User: The target is an REase AHJR-like domain-containing protein from Cyanobacteriota, possibly just one domain of it: MSYHKHQSLLEHRRVLTLAREYRSEGYDVTVYPDAKELPEPLSKCPVDLVARGEDSVIAVEVRTRESLTLKGLEDLRRIAETVKHIPGWVFELVVTNPRKPRNVGSTDV

The starting binder is an antibody Fv, numbered sequentially along each chain: VH: QVQLQQPGAELVRPGASVKLSCKASGYTFTSHRINWFKQRPDQGLEWIGRIFPVDGFAHYNQKFKDKAILTVDRSSSTAYMQLSSLTSEDSAVYYCTRSTPGGTGAFALGYWGQGTSVTVSS VL: DVVMTQTPLSLPVSLGDQASISCRSSQTLLDDDGASFFHWYLQKPGQSPKLLIYKVSNRASGVPDRFSGSGSGTDFTLKISRVEAEDLGVYFCSQAYENQVTFGGGTKLEIK

Computed backbone of the complex, before any changes:
Amino acid sequence: MSYHKHQSLLEHRRVLTLAREYRSEGYDVTVYPDAKELPEPLSKCPVDLVARGEDSVIAVEVRTRESLTLKGLEDLRRIAETVKHIPGWVFELVVTNPRKPRNVGSTDV
Amino acid sequence: QVQLQQPGAELVRPGASVKLSCKASGYTFTSHRINWFKQRPDQGLEWIGRIFPVDGFAHYNQKFKDKAILTVDRSSSTAYMQLSSLTSEDSAVYYCTRSTPGGTGAFALGYWGQGTSVTVSS
Amino acid sequence: DVVMTQTPLSLPVSLGDQASISCRSSQTLLDDDGASFFHWYLQKPGQSPKLLIYKVSNRASGVPDRFSGSGSGTDFTLKISRVEAEDLGVYFCSQAYENQVTFGGGTKLEIK
Repeated sequence: MSYHKHQSLLEHRRVLTLAREYRSEGYDVTVYPDAKELPEPLSKCPVDLVARGEDSVIAVEVRTRESLTLKGLEDLRRIAETVKHIPGWVFELVVTNPRKPRNVGSTDV
Repeated sequence: QVQLQQPGAELVRPGASVKLSCKASGYTFTSHRINWFKQRPDQGLEWIGRIFPVDGFAHYNQKFKDKAILTVDRSSSTAYMQLSSLTSEDSAVYYCTRSTPGGTGAFALGYWGQGTSVTVSS
Repeated sequence: DVVMTQTPLSLPVSLGDQASISCRSSQTLLDDDGASFFHWYLQKPGQSPKLLIYKVSNRASGVPDRFSGSGSGTDFTLKISRVEAEDLGVYFCSQAYENQVTFGGGTKLEIK
């Protein structure tokens, strides 16, 4: 299982609750996918979770506002661009803080 | 109009392999997962696994991990299940299924193929 | 692995009787938002299974209101208030918690 070294405990907890939320909505969720569980272009750009739904596959990254530095945003842009070129995949950024409501996340379209 | 077309029967010898087809029509094939089930006489339904046509990723029931391989051919809108090292225990009806879209809950299976009866005999 | 246990295995009835079928899971099928992973199916002789009840208690399209589902946690029940000939067949419960799908062993509803 790939694990993000920059990930805070708050981000980790949000990933787990987000996975539970997606599963309750009928998604097939893989948390901290290994390289073999991702399309080849993403094997060097690990994501926090993948939610496989009816219409699309959602690659999700979770950040706090504190972790959204200029370098962090550039990394996210690179992941988003990689996902953009994978047919049927979309990228979602979830931003969380200690006091944010738990309802932040992607919705199906 | 959603249809999952399966051949009616396959007769195979012990030790052989068989590749079962499930041709989808009436919807966008890459937009929905396909599940596979085994049903023997006097037995309930057993989930074999599911495949996501969009990326070919498959989740398997651990019991079938060494028995079944799920694949798709997106150009023909067809899902496949290959069963290997067949024994009499593999004689069953095999179904492919698709979820019902929207609000019916996680993995509510509203669309079923007619099933393929596989008979393994010497 | 989640095990689904149905009782009874065979349920002989007369037309017009009430029927009740139980399904028990080996672990809770609820999350924080309630039960969303439990469904009932009916398989008539010579046919594929058909979705009957989804999310514990919601009737699928075209299912008559004499069918009702209830339950929570590990214990679930399907009731038929007045059995008709078209209701005969094998009933299966299912769960899809944590990306795994399992079915109960089935309950055959048949005429006495």

Where does it sit?

Reply: On a charged patch of helix, strand and loop. Heavy Arg50, heavy His59 and light Asn99 converge on target Asp28. Heavy Asp55, Phe52 and Phe57 meet target Arg52, heavy Arg33 hydrogen-bonds to the target's Gly26 backbone, and light Phe37 rests against target Arg23 and Ser24. All structures and binding effects here are computed, not measured.

User: The first mutant changes heavy Asp55 to Leu and heavy Gly102 to Thr. Asp55 forms a salt bridge with target Arg52, while Gly102 has no steady contact. Is it predicted to bind more tightly than the start?

Reply: No, less tightly, and its placement is uncertain. Leucine cannot pair with arginine's charge, a plausible cost, but threonine could also disturb CDR-H3. The start remains the best design so far.

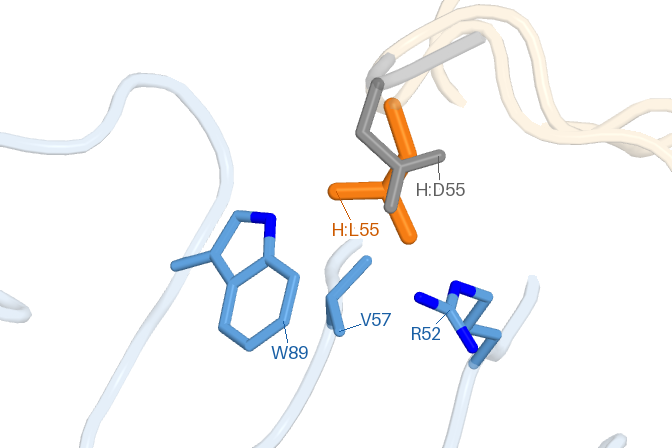
Heavy Asp55 to Leu, overlaid on the earlier pose near target Arg52, Val57 and Trp89, with the old side chain gray, the new one orange and target residues blue. In every panel, a dashed line is a polar contact in that particular model; the text follows the consensus of the predictions, so the two can differ.

User: Take light Asp31 to Gln with light Asn99 to Glu. Asp31 lies against target Ser24, and Asn99 hydrogen-bonds to target Asp28. Would that be a step backward?

Reply: No, a predicted step forward, and both edits stay. Gln31 only grazes Ser24. Glu99 gains a salt bridge with target Arg23 and a hydrogen bond to the Val29 backbone, which may outweigh sitting near the like-charged Asp28. This mutant cannot separate the two edits.

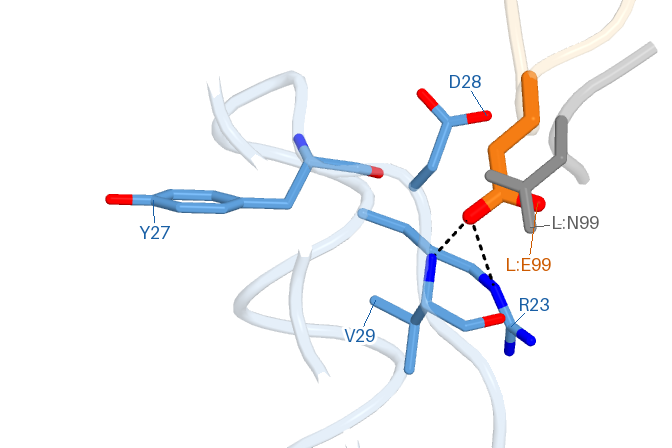
Light Asn99 to Glu, with target Arg23, Tyr27, Asp28 and Val29.

User: Heavy Arg50 forms a salt bridge with target Asp28, and heavy Phe107 brushes target Gly26 and Asp28. Is Arg50 to Trp with Phe107 to His better, worse or the same?

Reply: Far worse in the prediction, with no reliable placement. Putting a bulky neutral ring where a positive charge meets Asp28 is a likely cause, though His107 may contribute.

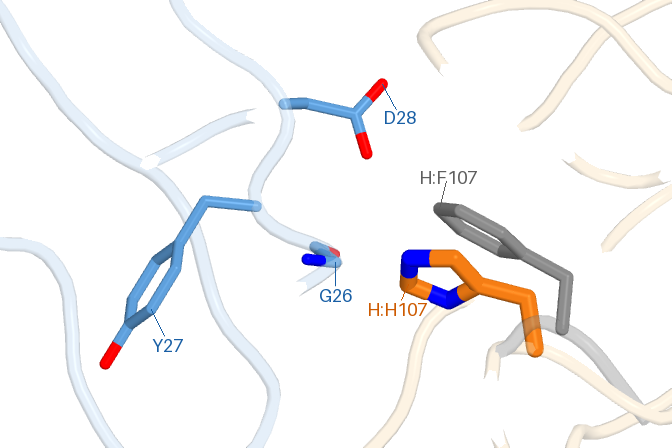
Heavy Phe107 to His, overlaid on the earlier pose near target Gly26, Tyr27 and Asp28.

User: What about heavy Val54 to Ile with heavy Ala106 to Pro? Val54 skims target Val57, Pro87 and Gly88, and Ala106 has no steady contact. Does this bind more tightly than the best design so far?

Reply: Yes, it is predicted to, and both edits carry forward. Ile54 now rests on target Gly88 and Pro106 on target Gly26. Glycine leaves its backbone exposed, so slightly larger nonpolar groups may fit snugly there. Proline may also stiffen CDR-H3.

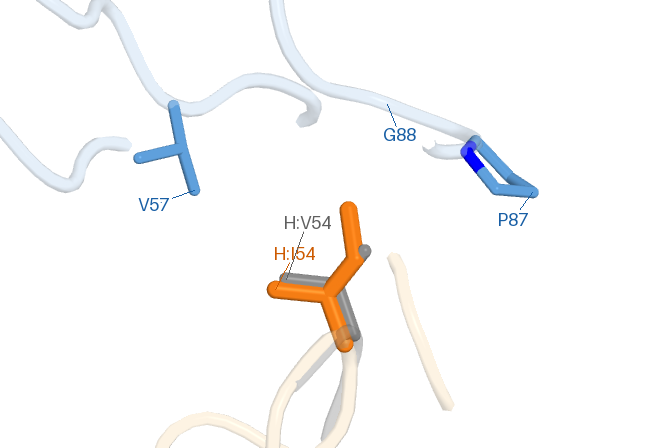
Heavy Val54 to Ile, with target Val57, Pro87 and Gly88.

User: Heavy Ile54 now contacts target Gly88, and light Gln31 target Ser24. Would returning Ile54 to Val and Gln31 to Asp set the binder back?

Reply: Yes, modelled binding worsens greatly, and the pose becomes unreliable. Valine has less reach, and aspartate adds charge near an acidic patch. Yet the start has both, so these contacts alone don't explain so large a drop.

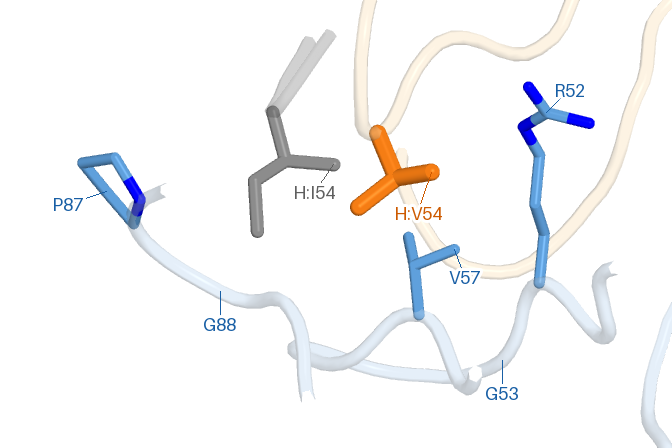
Heavy Ile54 to Val, with target Arg52, Val57, Pro87 and Gly88.

User: Light Glu99 pairs with target Arg23, bonds to the Val29 backbone and sits near Asp28. How does Glu99 to Asn compare with the best design so far?

Reply: It is predicted to be worse, so Glu99 stays. Asn99 bonds to the target's Tyr27 backbone instead. The salt bridge goes, as does heavy His59's hydrogen bond to target Asp28, and together those losses may explain it.

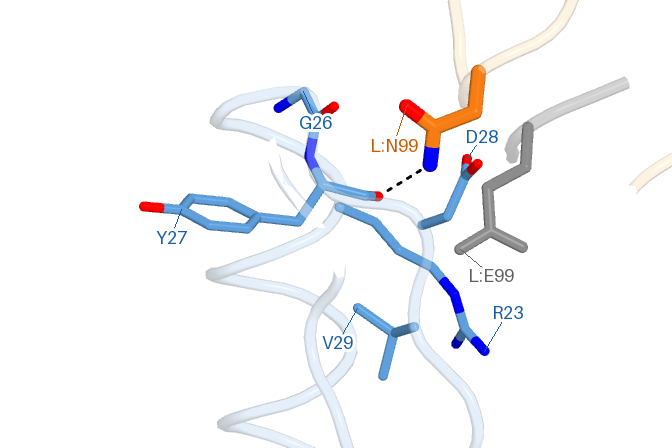
Light Glu99 to Asn, with target Arg23, Tyr27, Asp28 and Val29.

User: Heavy Phe52 lies against target Asp28 and Arg52. Does Phe52 to Gln tighten binding?

Reply: Yes, according to the prediction, and it is kept. Gln52 contacts target Arg52 and Val57 and hydrogen-bonds to the backbone of Gly53 and Glu54, which a phenyl ring cannot do. Heavy Arg33 also settles against those two loop residues. These gains apparently outweigh heavy His59 losing its hydrogen bond to target Asp28.

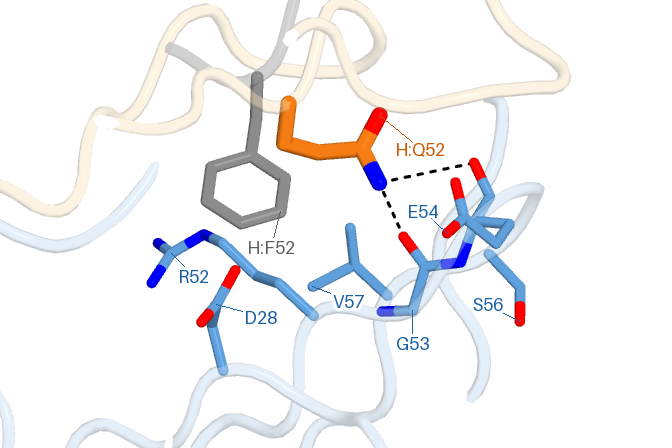
Heavy Phe52 to Gln, with target Asp28, Arg52, Gly53, Glu54 and Val57.

User: Heavy Arg33 now forms salt bridges with target Asp28 and Glu54 and bonds to the backbone of Gly26 and Arg52. Would Arg33 to Val be a step backward?

Reply: Yes, expected binding falls sharply, and no dependable pose emerges. Valine has neither the length, the charge nor the hydrogen-bond donors to tie those residues together, which probably accounts for it.

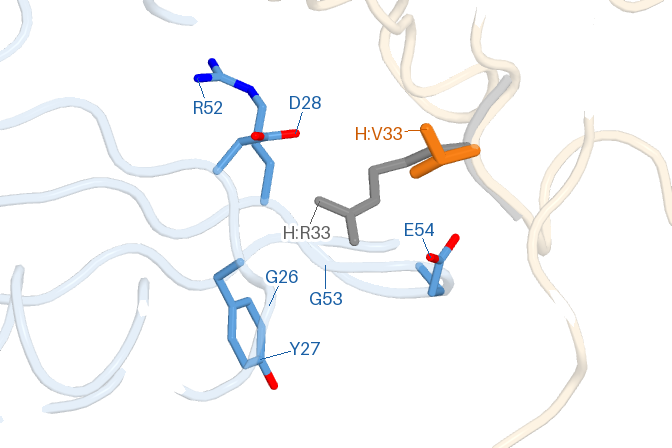
Heavy Arg33 to Val, overlaid on the earlier pose near target Gly26, Asp28, Arg52 and Glu54.

User: Heavy Ser31 only brushes target Glu54 and Asp55. Is Ser31 to Ile better, worse or the same?

Reply: Far worse as modelled, with the placement in doubt. Such faint contacts don't explain that. Perhaps a branched, greasy side chain crowds the acidic loop or distorts CDR-H1.

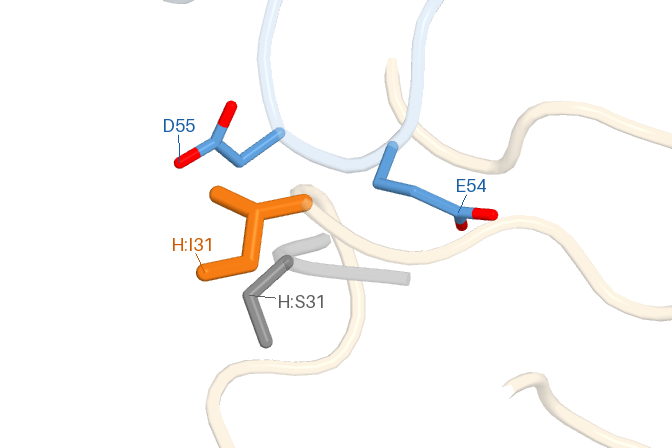
Heavy Ser31 to Ile, overlaid on the earlier pose near target Glu54 and Asp55.

User: Heavy Ile54 now nestles against target Asp55, Ser56, Val57 and Gly88, and heavy Phe107 against target Gly26. Does Ile54 to Phe with Phe107 to Arg bind more tightly?

Reply: No, far less tightly in the prediction. Phe54 loses Gly88, and Arg107 hardly reaches Gly26. Heavy Gln52 gains a hydrogen bond to target Arg52 but loses its hold on Val57 and the Glu54 backbone. The larger ring may displace its neighbours, though either edit could be responsible.

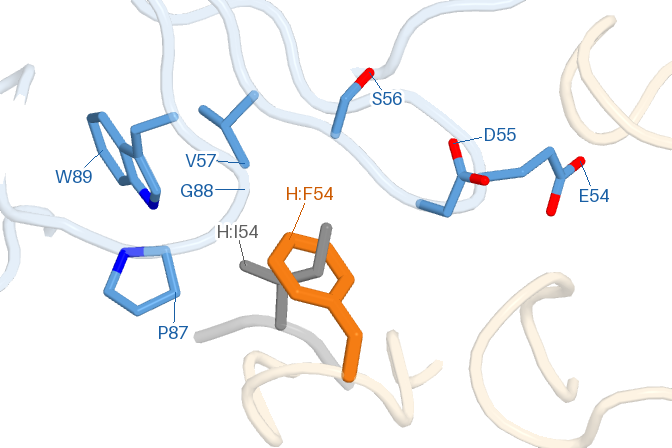
Heavy Ile54 to Phe, with target Asp55, Ser56, Val57 and Gly88.

User: Heavy Gln52 bonds to the target's Gly53 and Glu54 backbone, and heavy Ile54 still lies along target Asp55 to Val57 and Gly88. Would Gln52 to Glu with Ile54 to Trp lose ground?

Reply: Yes, predicted binding worsens greatly, with no trustworthy pose. Glutamate cannot donate hydrogen bonds as the amide does, and it brings negative charge to an acidic loop. Tryptophan may also be too large.

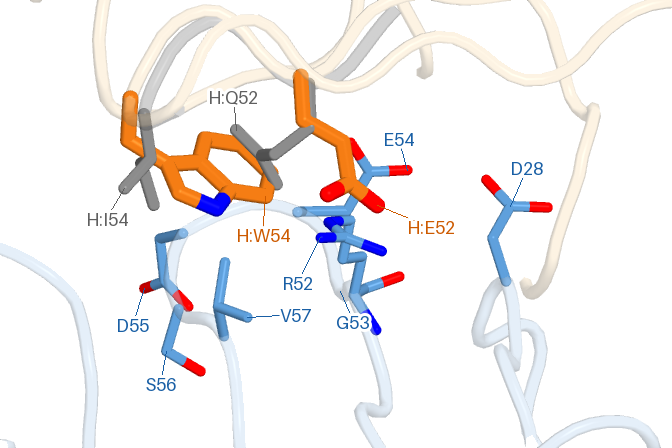
Heavy Gln52 to Glu and Ile54 to Trp, overlaid on the earlier pose near target Arg52, Gly53, Glu54 and Val57.

User: Consider heavy Ser31 to Val with heavy Arg33 to Tyr. Ser31 skirts target Glu54 and Asp55, while Arg33 bridges target Asp28 and Glu54. Better, worse or the same?

Reply: The computed result is far worse, and the binder has no clear placement. Tyrosine is long and can hydrogen-bond but cannot replace the salt bridges. Valine may repeat isoleucine's difficulty at heavy position 31.

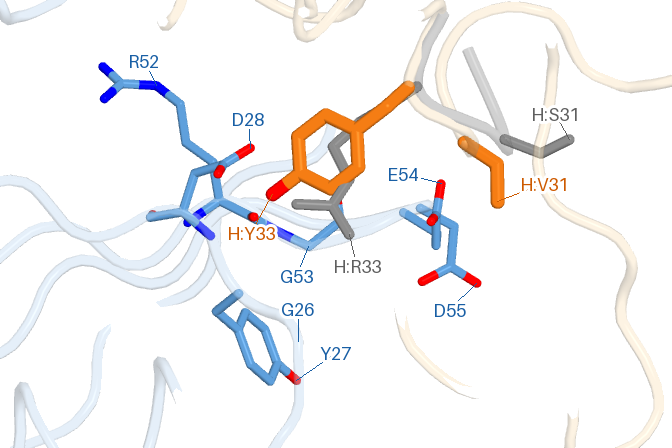
Heavy Ser31 to Val and Arg33 to Tyr, overlaid on the earlier pose near target Gly26, Asp28, Glu54 and Asp55.

User: Heavy Thr30 lightly touches target Glu54 and Asp55. Does Thr30 to Gln bind more tightly?

Reply: No, it is expected to bind about as tightly, so Thr30 stays. Glutamine makes the same faint contacts, suggesting this position faces mostly solvent.

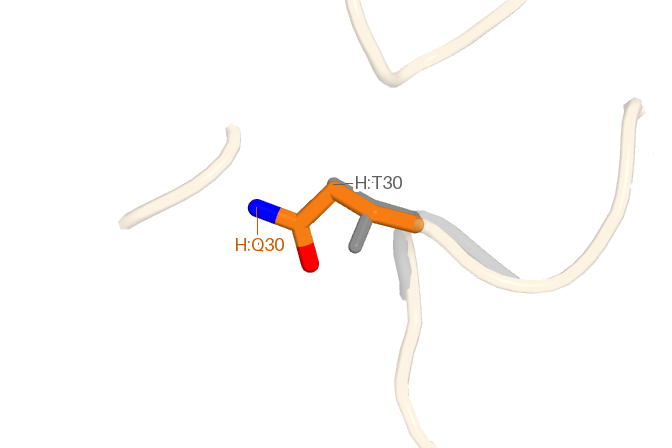
Heavy Thr30 to Gln, with no target residue close enough to be drawn.

User: Light Glu99 still pairs with target Arg23, bonds to the Val29 backbone and sits near Asp28. With heavy Gln52 present, would Glu99 to Asn be a step backward?

Reply: No, a predicted step forward, and it is kept. Asn99 lies against target Arg23 and bonds to the Tyr27 backbone, while light Gln31 gains a hydrogen bond to the target's Ser24 backbone. Heavy Gln52 is the only difference from the earlier attempt. Heavy His59's hydrogen bond is already gone, so removing the repulsion with Asp28 may now outweigh losing the salt bridge.

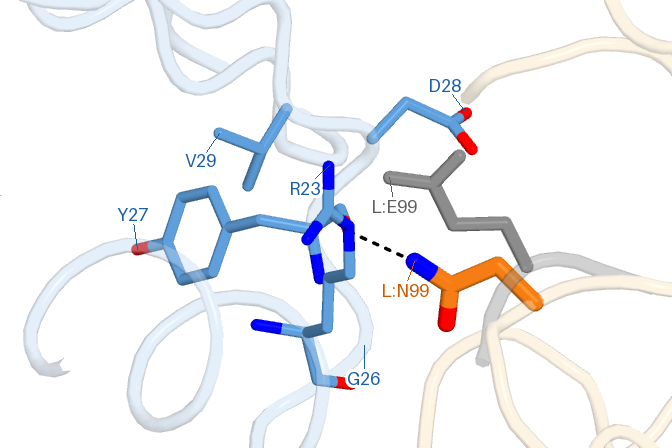
Light Glu99 to Asn, with target Arg23, Gly26, Tyr27 and Asp28.

User: Which design is best overall, and what does this target want?

Reply: That last mutant, which is predicted to bind far better than the start and has a confidently modelled interface. It carries heavy Gln52, Ile54 and Pro106, plus light Gln31: VH: QVQLQQPGAELVRPGASVKLSCKASGYTFTSHRINWFKQRPDQGLEWIGRIQPIDGFAHYNQKFKDKAILTVDRSSSTAYMQLSSLTSEDSAVYYCTRSTPGGTGPFALGYWGQGTSVTVSS VL: DVVMTQTPLSLPVSLGDQASISCRSSQTLLQDDGASFFHWYLQKPGQSPKLLIYKVSNRASGVPDRFSGSGSGTDFTLKISRVEAEDLGVYFCSQAYENQVTFGGGTKLEIK

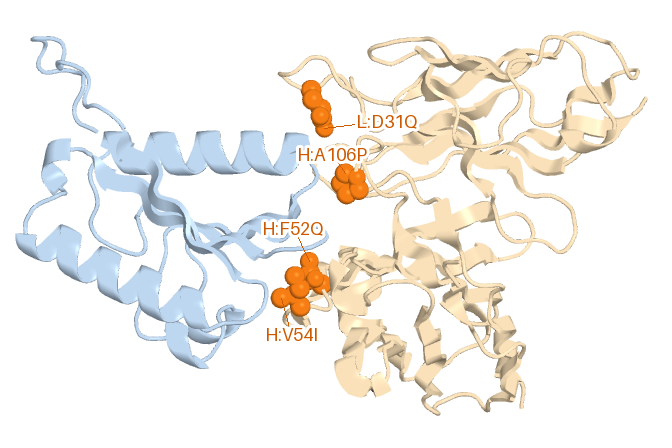
The final complex, with the target pale blue, the binder pale orange and side chains that differ from the start as orange spheres.

The predictions favor arginine at heavy 33, spanning target Asp28 and Glu54, and a neutral amide at heavy 52 to bond with the target's loop backbone. Heavy Arg50 and Asp55 supply opposite charges to target Asp28 and Arg52. Heavy Ile54 offers a medium nonpolar group to target Val57 and Gly88, while heavy Pro106 and Phe107 cover target Gly26. The evidence for these five comes from paired edits. On the light chain, amides at 31 and 99 suit the target's backbone, though Asn99 beats glutamate only alongside heavy Gln52.

The predictions argue against losing heavy Arg33 or putting a branched nonpolar residue at heavy 31. Less certainly, they disfavor breaking the other heavy-chain salt bridges, an acid at heavy 52 and an aromatic ring at heavy 54.